User: The target is antibiotic biosynthesis monooxygenase from Citrobacter.

Target sequence: MENTQLLVIAHYYSRQGMGDKVNEELRLLAQASRQEPENIAYEFFRSTEDGDRFVIIETYRCEQGLEIHRQTEHFQRIGVGIINPLLERKEVKSFLTHADAPRS

Starting nanobody, numbered sequentially along the chain: QVQLVESGGALVQPGGSLRLSCAASGFTLSDYDFSWYRQAPGKEREWVAAIAAKYGYTSYEDSVKGRFTISRDDARNTVYLQMNSLKPEDTAVYYCARHDNDDDSIDVYWGQGTQVTVSS

Predicted structure:
Amino acid sequence: MENTQLLVIAHYYSRQGMGDKVNEELRLLAQASRQEPENIAYEFFRSTEDGDRFVIIETYRCEQGLEIHRQTEHFQRIGVGIINPLLERKEVKSFLTHADAPRS
Amino acid sequence: QVQLVESGGALVQPGGSLRLSCAASGFTLSDYDFSWYRQAPGKEREWVAAIAAKYGYTSYEDSVKGRFTISRDDARNTVYLQMNSLKPEDTAVYYCARHDNDDDSIDVYWGQGTQVTVSS
């Protein structure tokens, strides 16, 4: 049995001056996303040098966790319906990782 | 052929109202997110309002909230921006934008723009 997890790193570049609004909505999205059965962690960070820029770090129990996340009501309402129109650019990358494996 | 054609821009007195239209062709309106943007001379293009395809949620930039309303009419394949209580600061070229939100990135299709001038 593999201890495979999915690490997701998303870079959000808000349109000029929209950082405060994106921050509000990311807080709500993070709260809802943490309730998903496959979610291990959902954290986001705002750049200290550019208040319109964010990094989100998500961890899921399985490879399918990101697609499941994307089909949720909260992602479609908040992520797609509110945040995406506020972004000038986004970049999302995912990586298969191993959880802390037991010592052999 | 994908096209977005804005109309309804005009010269108007402060406090007045305008309704902008964005006629879409070459695709089905209800499949996409749409936004209105505006660009004043010498400034960067800024977001004004958005309407999502899924669930139809709307959102607004703070300075227009309560004054502007984005809507869509799927039967006419048209997105609207109702602008009330117009101020000189609202003077700009207004652009309709279709958002192609890929899972990992965003692409935007722009219309040609329509000029709104609010002048006393």

Expert: Every structure and effect on binding described here is computed rather than measured.

User: What does N101T/D104E do in the binder's CDR3?

Expert: The pair is predicted to be harmless but no better, so the starting design remains the incumbent. T101 rests against target N84 as the asparagine does. E104 keeps the salt bridge to target R70 and the backbone hydrogen bond with target V92, though it stops packing against that valine.

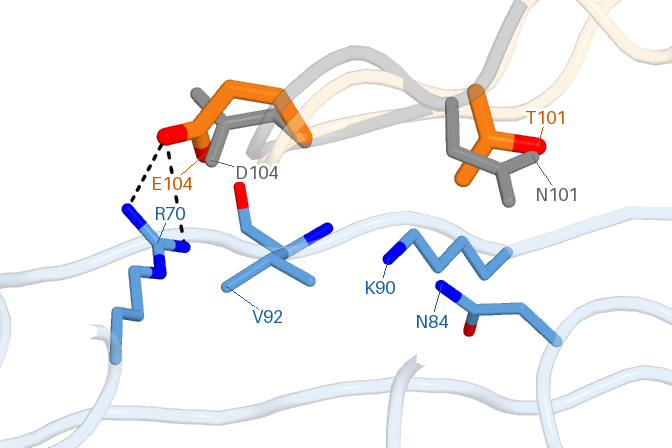
N101T/D104E near target R70, N84, K90 and V92, with old side chains gray, new ones orange and target residues blue. Throughout, dashed lines are the polar contacts of just the one model drawn; only those that persist from model to model count as bonds in the text.

User: What about Y57F in CDR2?

Expert: The modelled interface holds about level, and the mutation is not kept. Without its hydroxyl, the ring still meets target R77 and also reaches E73. Changes elsewhere may cancel out: for example, binder K54 gains a hydrogen bond to target Q71, while binder D102 loses one to target K90.

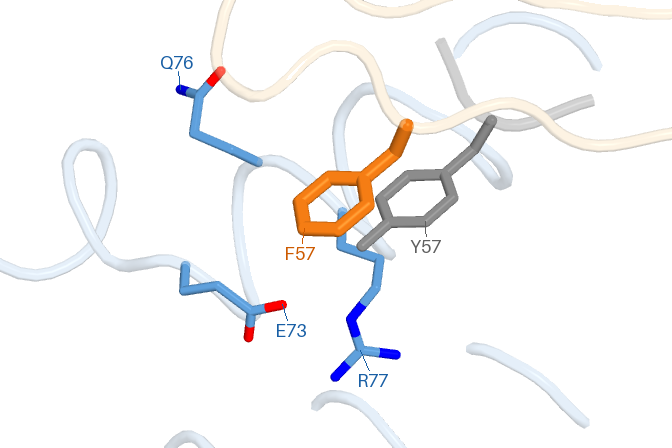
Y57F beside target E73, Q76 and R77.

User: How does I106E in CDR3 fare?

Expert: It is predicted to be harmful. In the incumbent, I106 lies against target L87 and K90. The variant has no reliable pose, but a carboxylate probably makes a poor substitute for that nonpolar contact, even with a lysine nearby.

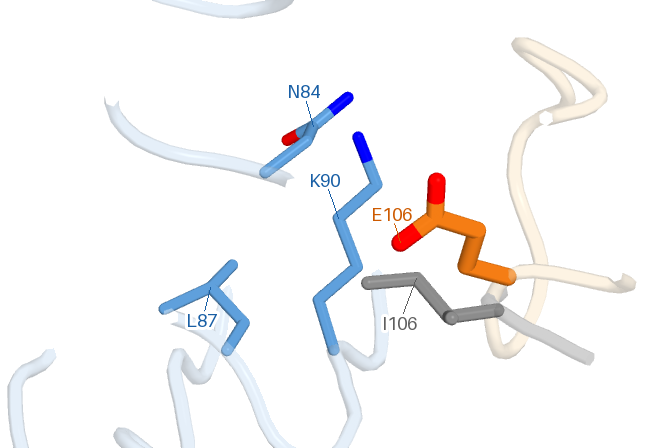
I106E with target N84, L87 and K90.

User: And S35L in CDR1?

Expert: The modelled interface deteriorates. The small serine only grazes target P85. Leucine may need more room than this spot offers, although the variant cannot be placed well enough to show a clash.

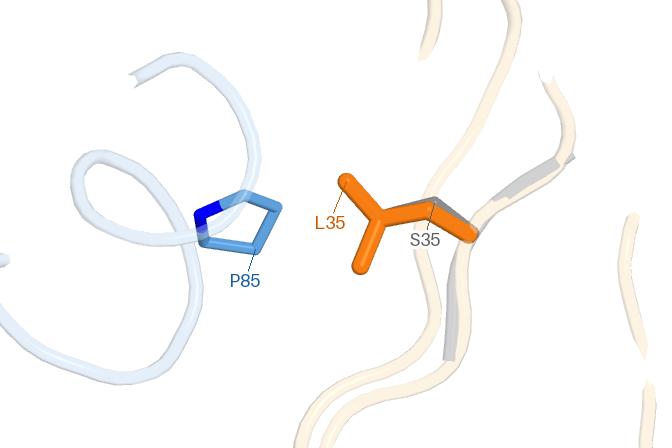
S35L laid onto the earlier design's pose, near target P85.

User: What happens with D33T, also in CDR1?

Expert: This mutation is predicted to be harmless, with no gain to carry forward. D33 brushes target V80, and threonine brushes both V80 and P85, while binder D102 loses its backbone hydrogen bond to target K90. The negative charge at position 33 appears dispensable.

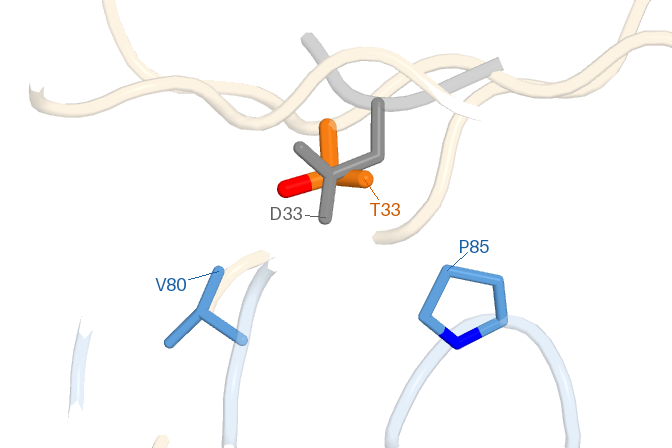
D33T next to target V80 and P85.

User: What does K54H do in CDR2?

Expert: It is predicted to be harmful. K54 lies along target Q76, a contact that a shorter, stiffer histidine may be unable to reproduce. That remains an inference, since the variant's placement is uncertain.

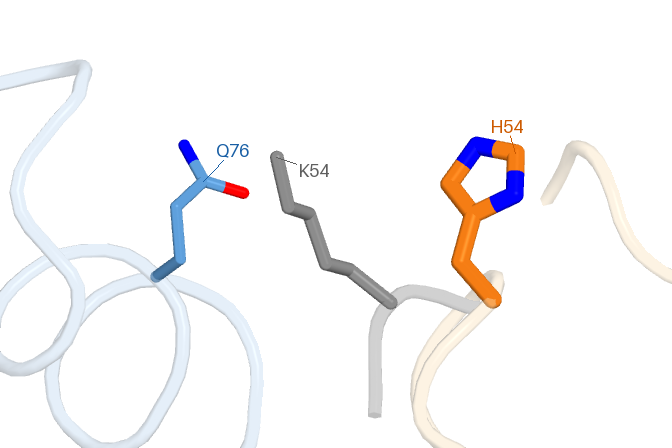
K54H overlaid on the earlier design's pose, with target Q76.

User: And S59R in the same loop?

Expert: The modelled interface deteriorates. S59 sits just within reach of target G81 and I82. Arginine brings much more bulk and a positive charge to this stretch of helix, and without a dependable pose either could be responsible.

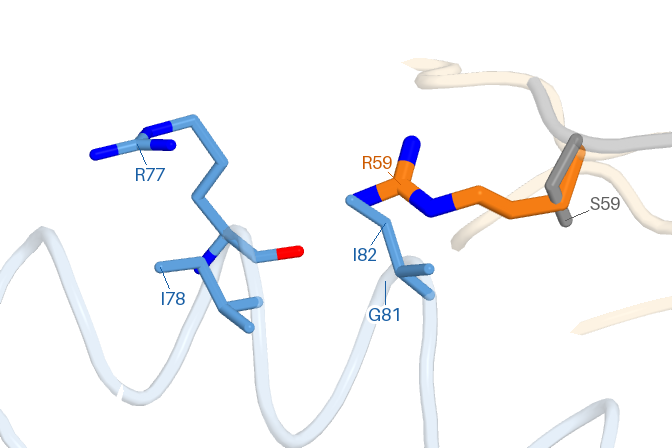
S59R laid onto the earlier design's pose, near target R77, I78, G81 and I82.

User: What comes of A52Y/I106D, across CDR2 and CDR3?

Expert: The modelled interface deteriorates sharply, and no trustworthy pose emerges. A52 fits against target G81, where tyrosine may be too large, while aspartate puts a charge in place of I106's contact with target L87 and K90. Neither mutation is tested alone, so the blame cannot be divided.

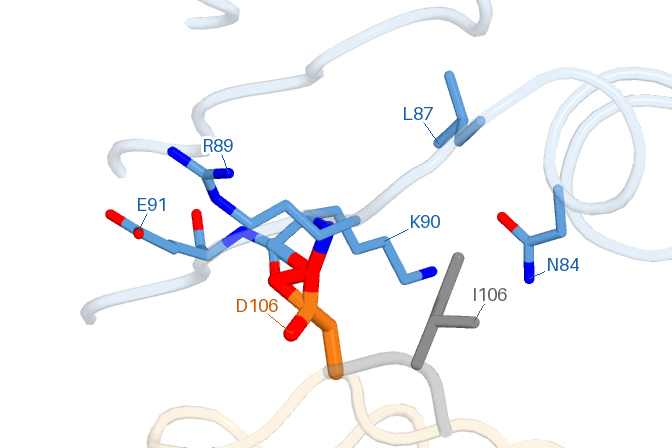
I106D among target N84, L87, R89, K90 and E91.

User: How about D104M in CDR3?

Expert: Methionine here is predicted to be harmful. D104 forms a salt bridge with target R70, and both packs against target V92 and pairs with its backbone. Methionine cannot make the salt bridge and may offer little in return, though its own contacts are unresolved.

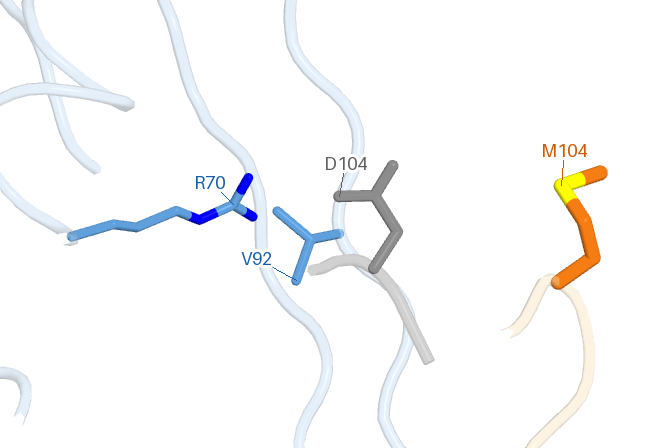
D104M overlaid on the earlier design's pose, with target R70 and V92.

User: What does S59K do in CDR2?

Expert: It is predicted to be harmful, and the starting design stays the incumbent. The variant has no convincing pose. As with arginine, a long, positive side chain seems ill suited to serine's spot beside target G81 and I82.

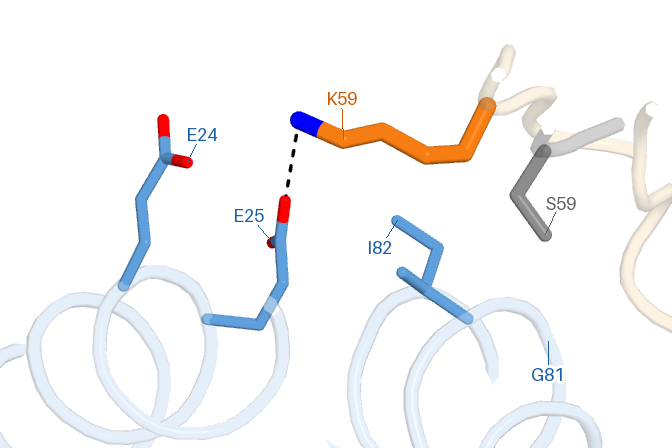
S59K with target E24, E25, G81 and I82.

User: What about Y57F/D103G, in CDR2 and CDR3?

Expert: The modelled interface improves, and this variant becomes the incumbent. F57 lies across target E73, Q76 and R77. G103 keeps a backbone hydrogen bond to target R70, giving up aspartate's packing and salt bridge there but also removing a negative charge close to target E67. Binder K54 and N101 gain hydrogen bonds to target Q71 and K90, respectively.

Because Y57F alone makes little difference, D103G probably matters, by itself or in combination. Relief of repulsion and a more flexible loop are both plausible reasons.

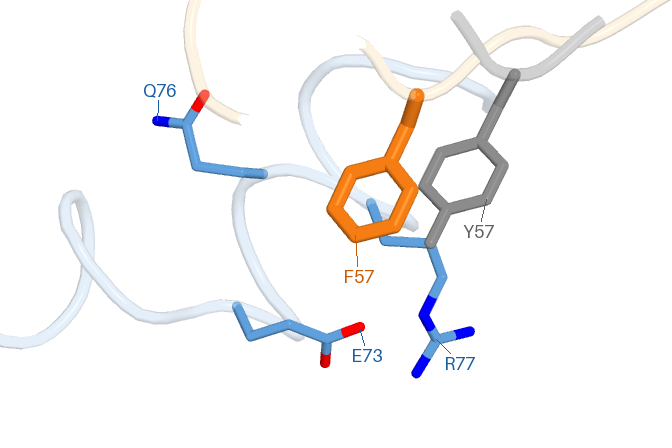
Y57F alongside target E73, Q76 and R77.

User: How does H99L in CDR3 fare on that background?

Expert: It is predicted to be helpful and is carried forward. Histidine makes no consistent contact with the target, whereas leucine settles against target N84 and P85. Its branched, nonpolar side chain likely suits the proline ring.

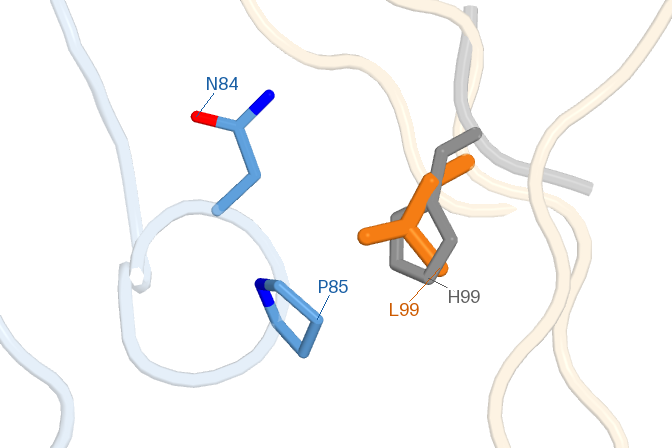
H99L near target N84 and P85.

User: And Y55A in CDR2?

Expert: The modelled interface deteriorates, so tyrosine stays. Y55 leans on target Q76 and hydrogen bonds to the backbone of target Q71. Alanine maintains neither contact, and binder D33 also loses its packing against target V80. The ring's reach seems to matter.

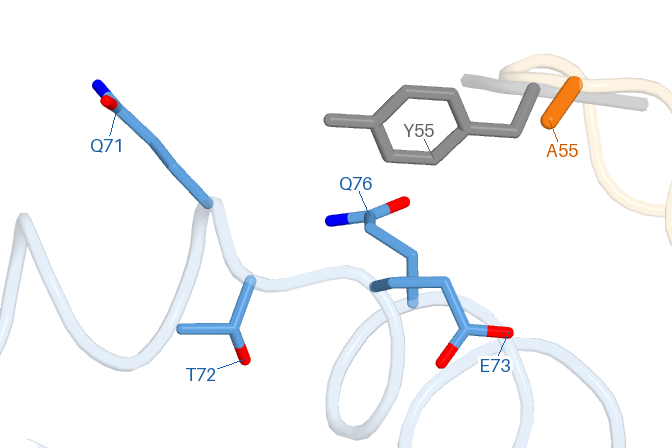
Y55A with target Q71, T72, E73 and Q76.

User: What does F57W do nearby?

Expert: Tryptophan is predicted to be harmful. It meets the same target residues as phenylalanine, E73, Q76 and R77, but binder Y55 loses its hydrogen bond to target Q71 and binder D33 comes away from target V80. The larger ring may displace its neighbours.

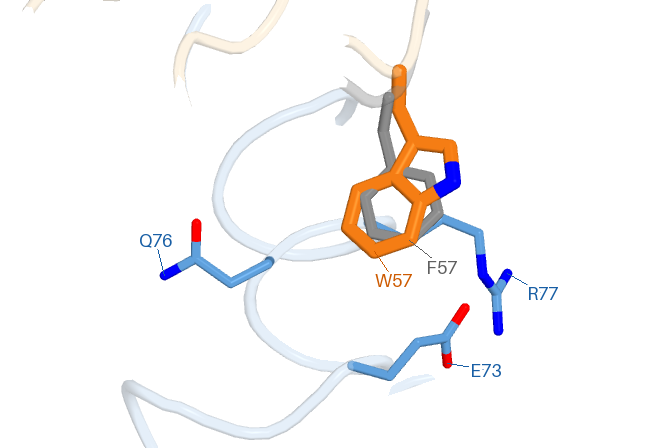
F57W beside target E73, Q76 and R77.

User: What happens with N101D in CDR3?

Expert: The modelled interface improves, and N101D joins the incumbent. Asparagine's hydrogen bond to target K90 becomes a salt bridge, and aspartate also hydrogen bonds to target N84. Adding a complementary charge at nearly the same size apparently outweighs the loss of binder Y55's bond to the backbone of target Q71.

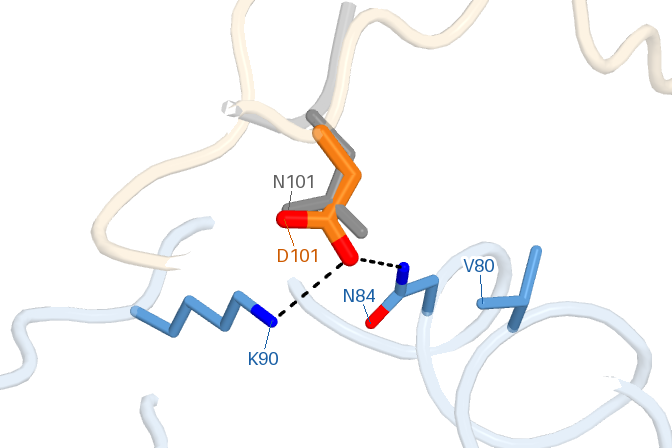
N101D with target V80, N84 and K90.

User: How about L99T in that loop?

Expert: It is predicted to be harmful, and leucine stays. The shorter, more polar threonine loses leucine's hold on target N84 and P85. Binder I106 also shifts from target N84 to R89, and binder E44 leaves target Q16. Together with histidine's showing, this suggests that position 99 needs nonpolar bulk.

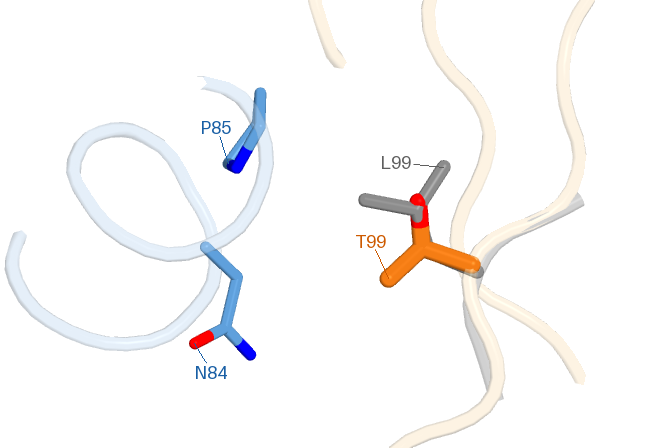
L99T next to target N84 and P85.

User: And S105T, further along CDR3?

Expert: The modelled interface is essentially unchanged, so the incumbent stands. Both serine and threonine only skim target K90, which seems to leave the extra methyl group little to do.

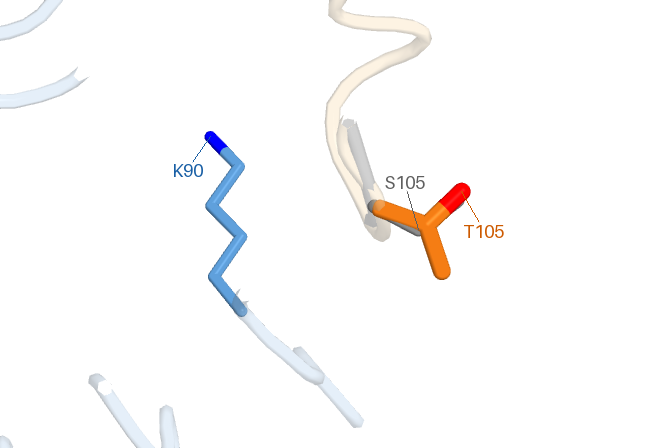
S105T beside target K90.

User: What does D33R do in CDR1?

Expert: This mutation is predicted to be very harmful. D33 has only a light contact with target V80, which does not explain so large an effect, and the variant cannot be placed reliably. Since threonine is tolerated in the starting design, arginine's size or positive charge is a likelier cause than loss of the acid.

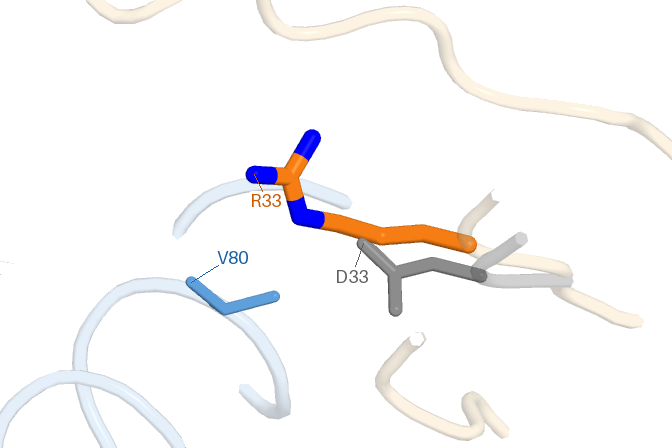
D33R near target V80.

User: How does D104Y in CDR3 fare?

Expert: It is predicted to be helpful, and the variant becomes the incumbent. Tyrosine gives up the salt bridge to target R70 but keeps the packing and backbone hydrogen bond with target V92. Binder D101 takes over from G103 in making a backbone hydrogen bond to target R70, and binder K54 gains a bond to the backbone of target Q71. Binder E44 and I106 lose contact with target Q16 and L87, respectively.

The ring may fit against the valine better, but the contacts do not settle this. Methionine's predicted harm argues against hydrophobicity alone, although that variant has a different CDR3 around it.

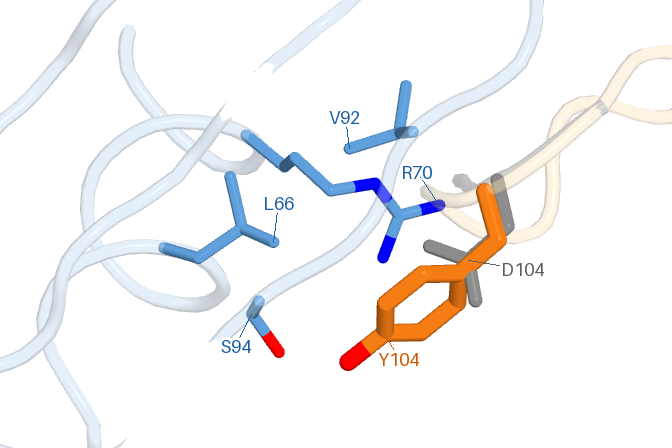
D104Y among target L66, R70, V92 and S94.

User: Which design is best overall?

Expert: The incumbent, carrying Y57F/H99L/N101D/D103G/D104Y, has a far better modelled interface than the starting design.

Final sequence: QVQLVESGGALVQPGGSLRLSCAASGFTLSDYDFSWYRQAPGKEREWVAAIAAKYGFTSYEDSVKGRFTISRDDARNTVYLQMNSLKPEDTAVYYCARLDDDGYSIDVYWGQGTQVTVSS

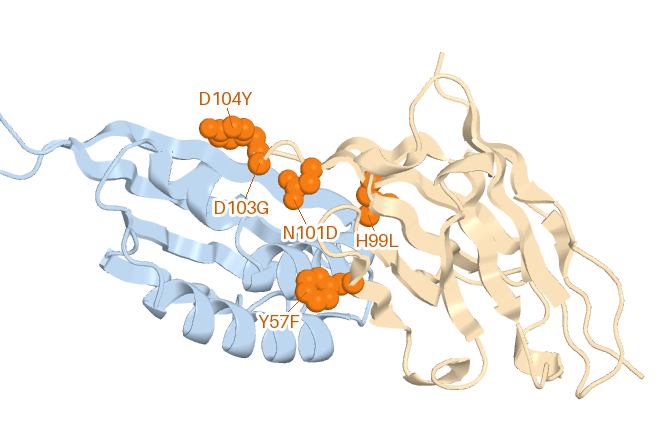
The whole final complex, with the target pale blue, the binder pale orange and side chains that differ from the start as orange spheres.

User: What does this target want from a binder?

Expert: In CDR3, the predictions favor leucine at 99 against target N84 and P85, and aspartate at 101 to pair with target K90. They favor glycine at 103, at least alongside F57, over an acid near target E67. Tyrosine suits 104, where the backbone bonds to target V92, and 106 does best as a nonpolar isoleucine beside target N84 and K90.

In CDR2, they favor a long lysine at 54, reaching target Q71 and Q76, and aromatic rings at 55 and 57 along the target helix bearing E73, Q76 and R77. A small serine at 59 bonds to the backbone of target G81. Binder framework residues Y37 and W47 cover target R15, P85 and L86, though no variant tests them.

The predictions disfavor acids at binder position 106, long positive side chains at 33 and 59, and trimming Y55 or L99. They also argue against leucine at 35, histidine at 54, tryptophan at 57 and, in the starting loop, methionine at 104.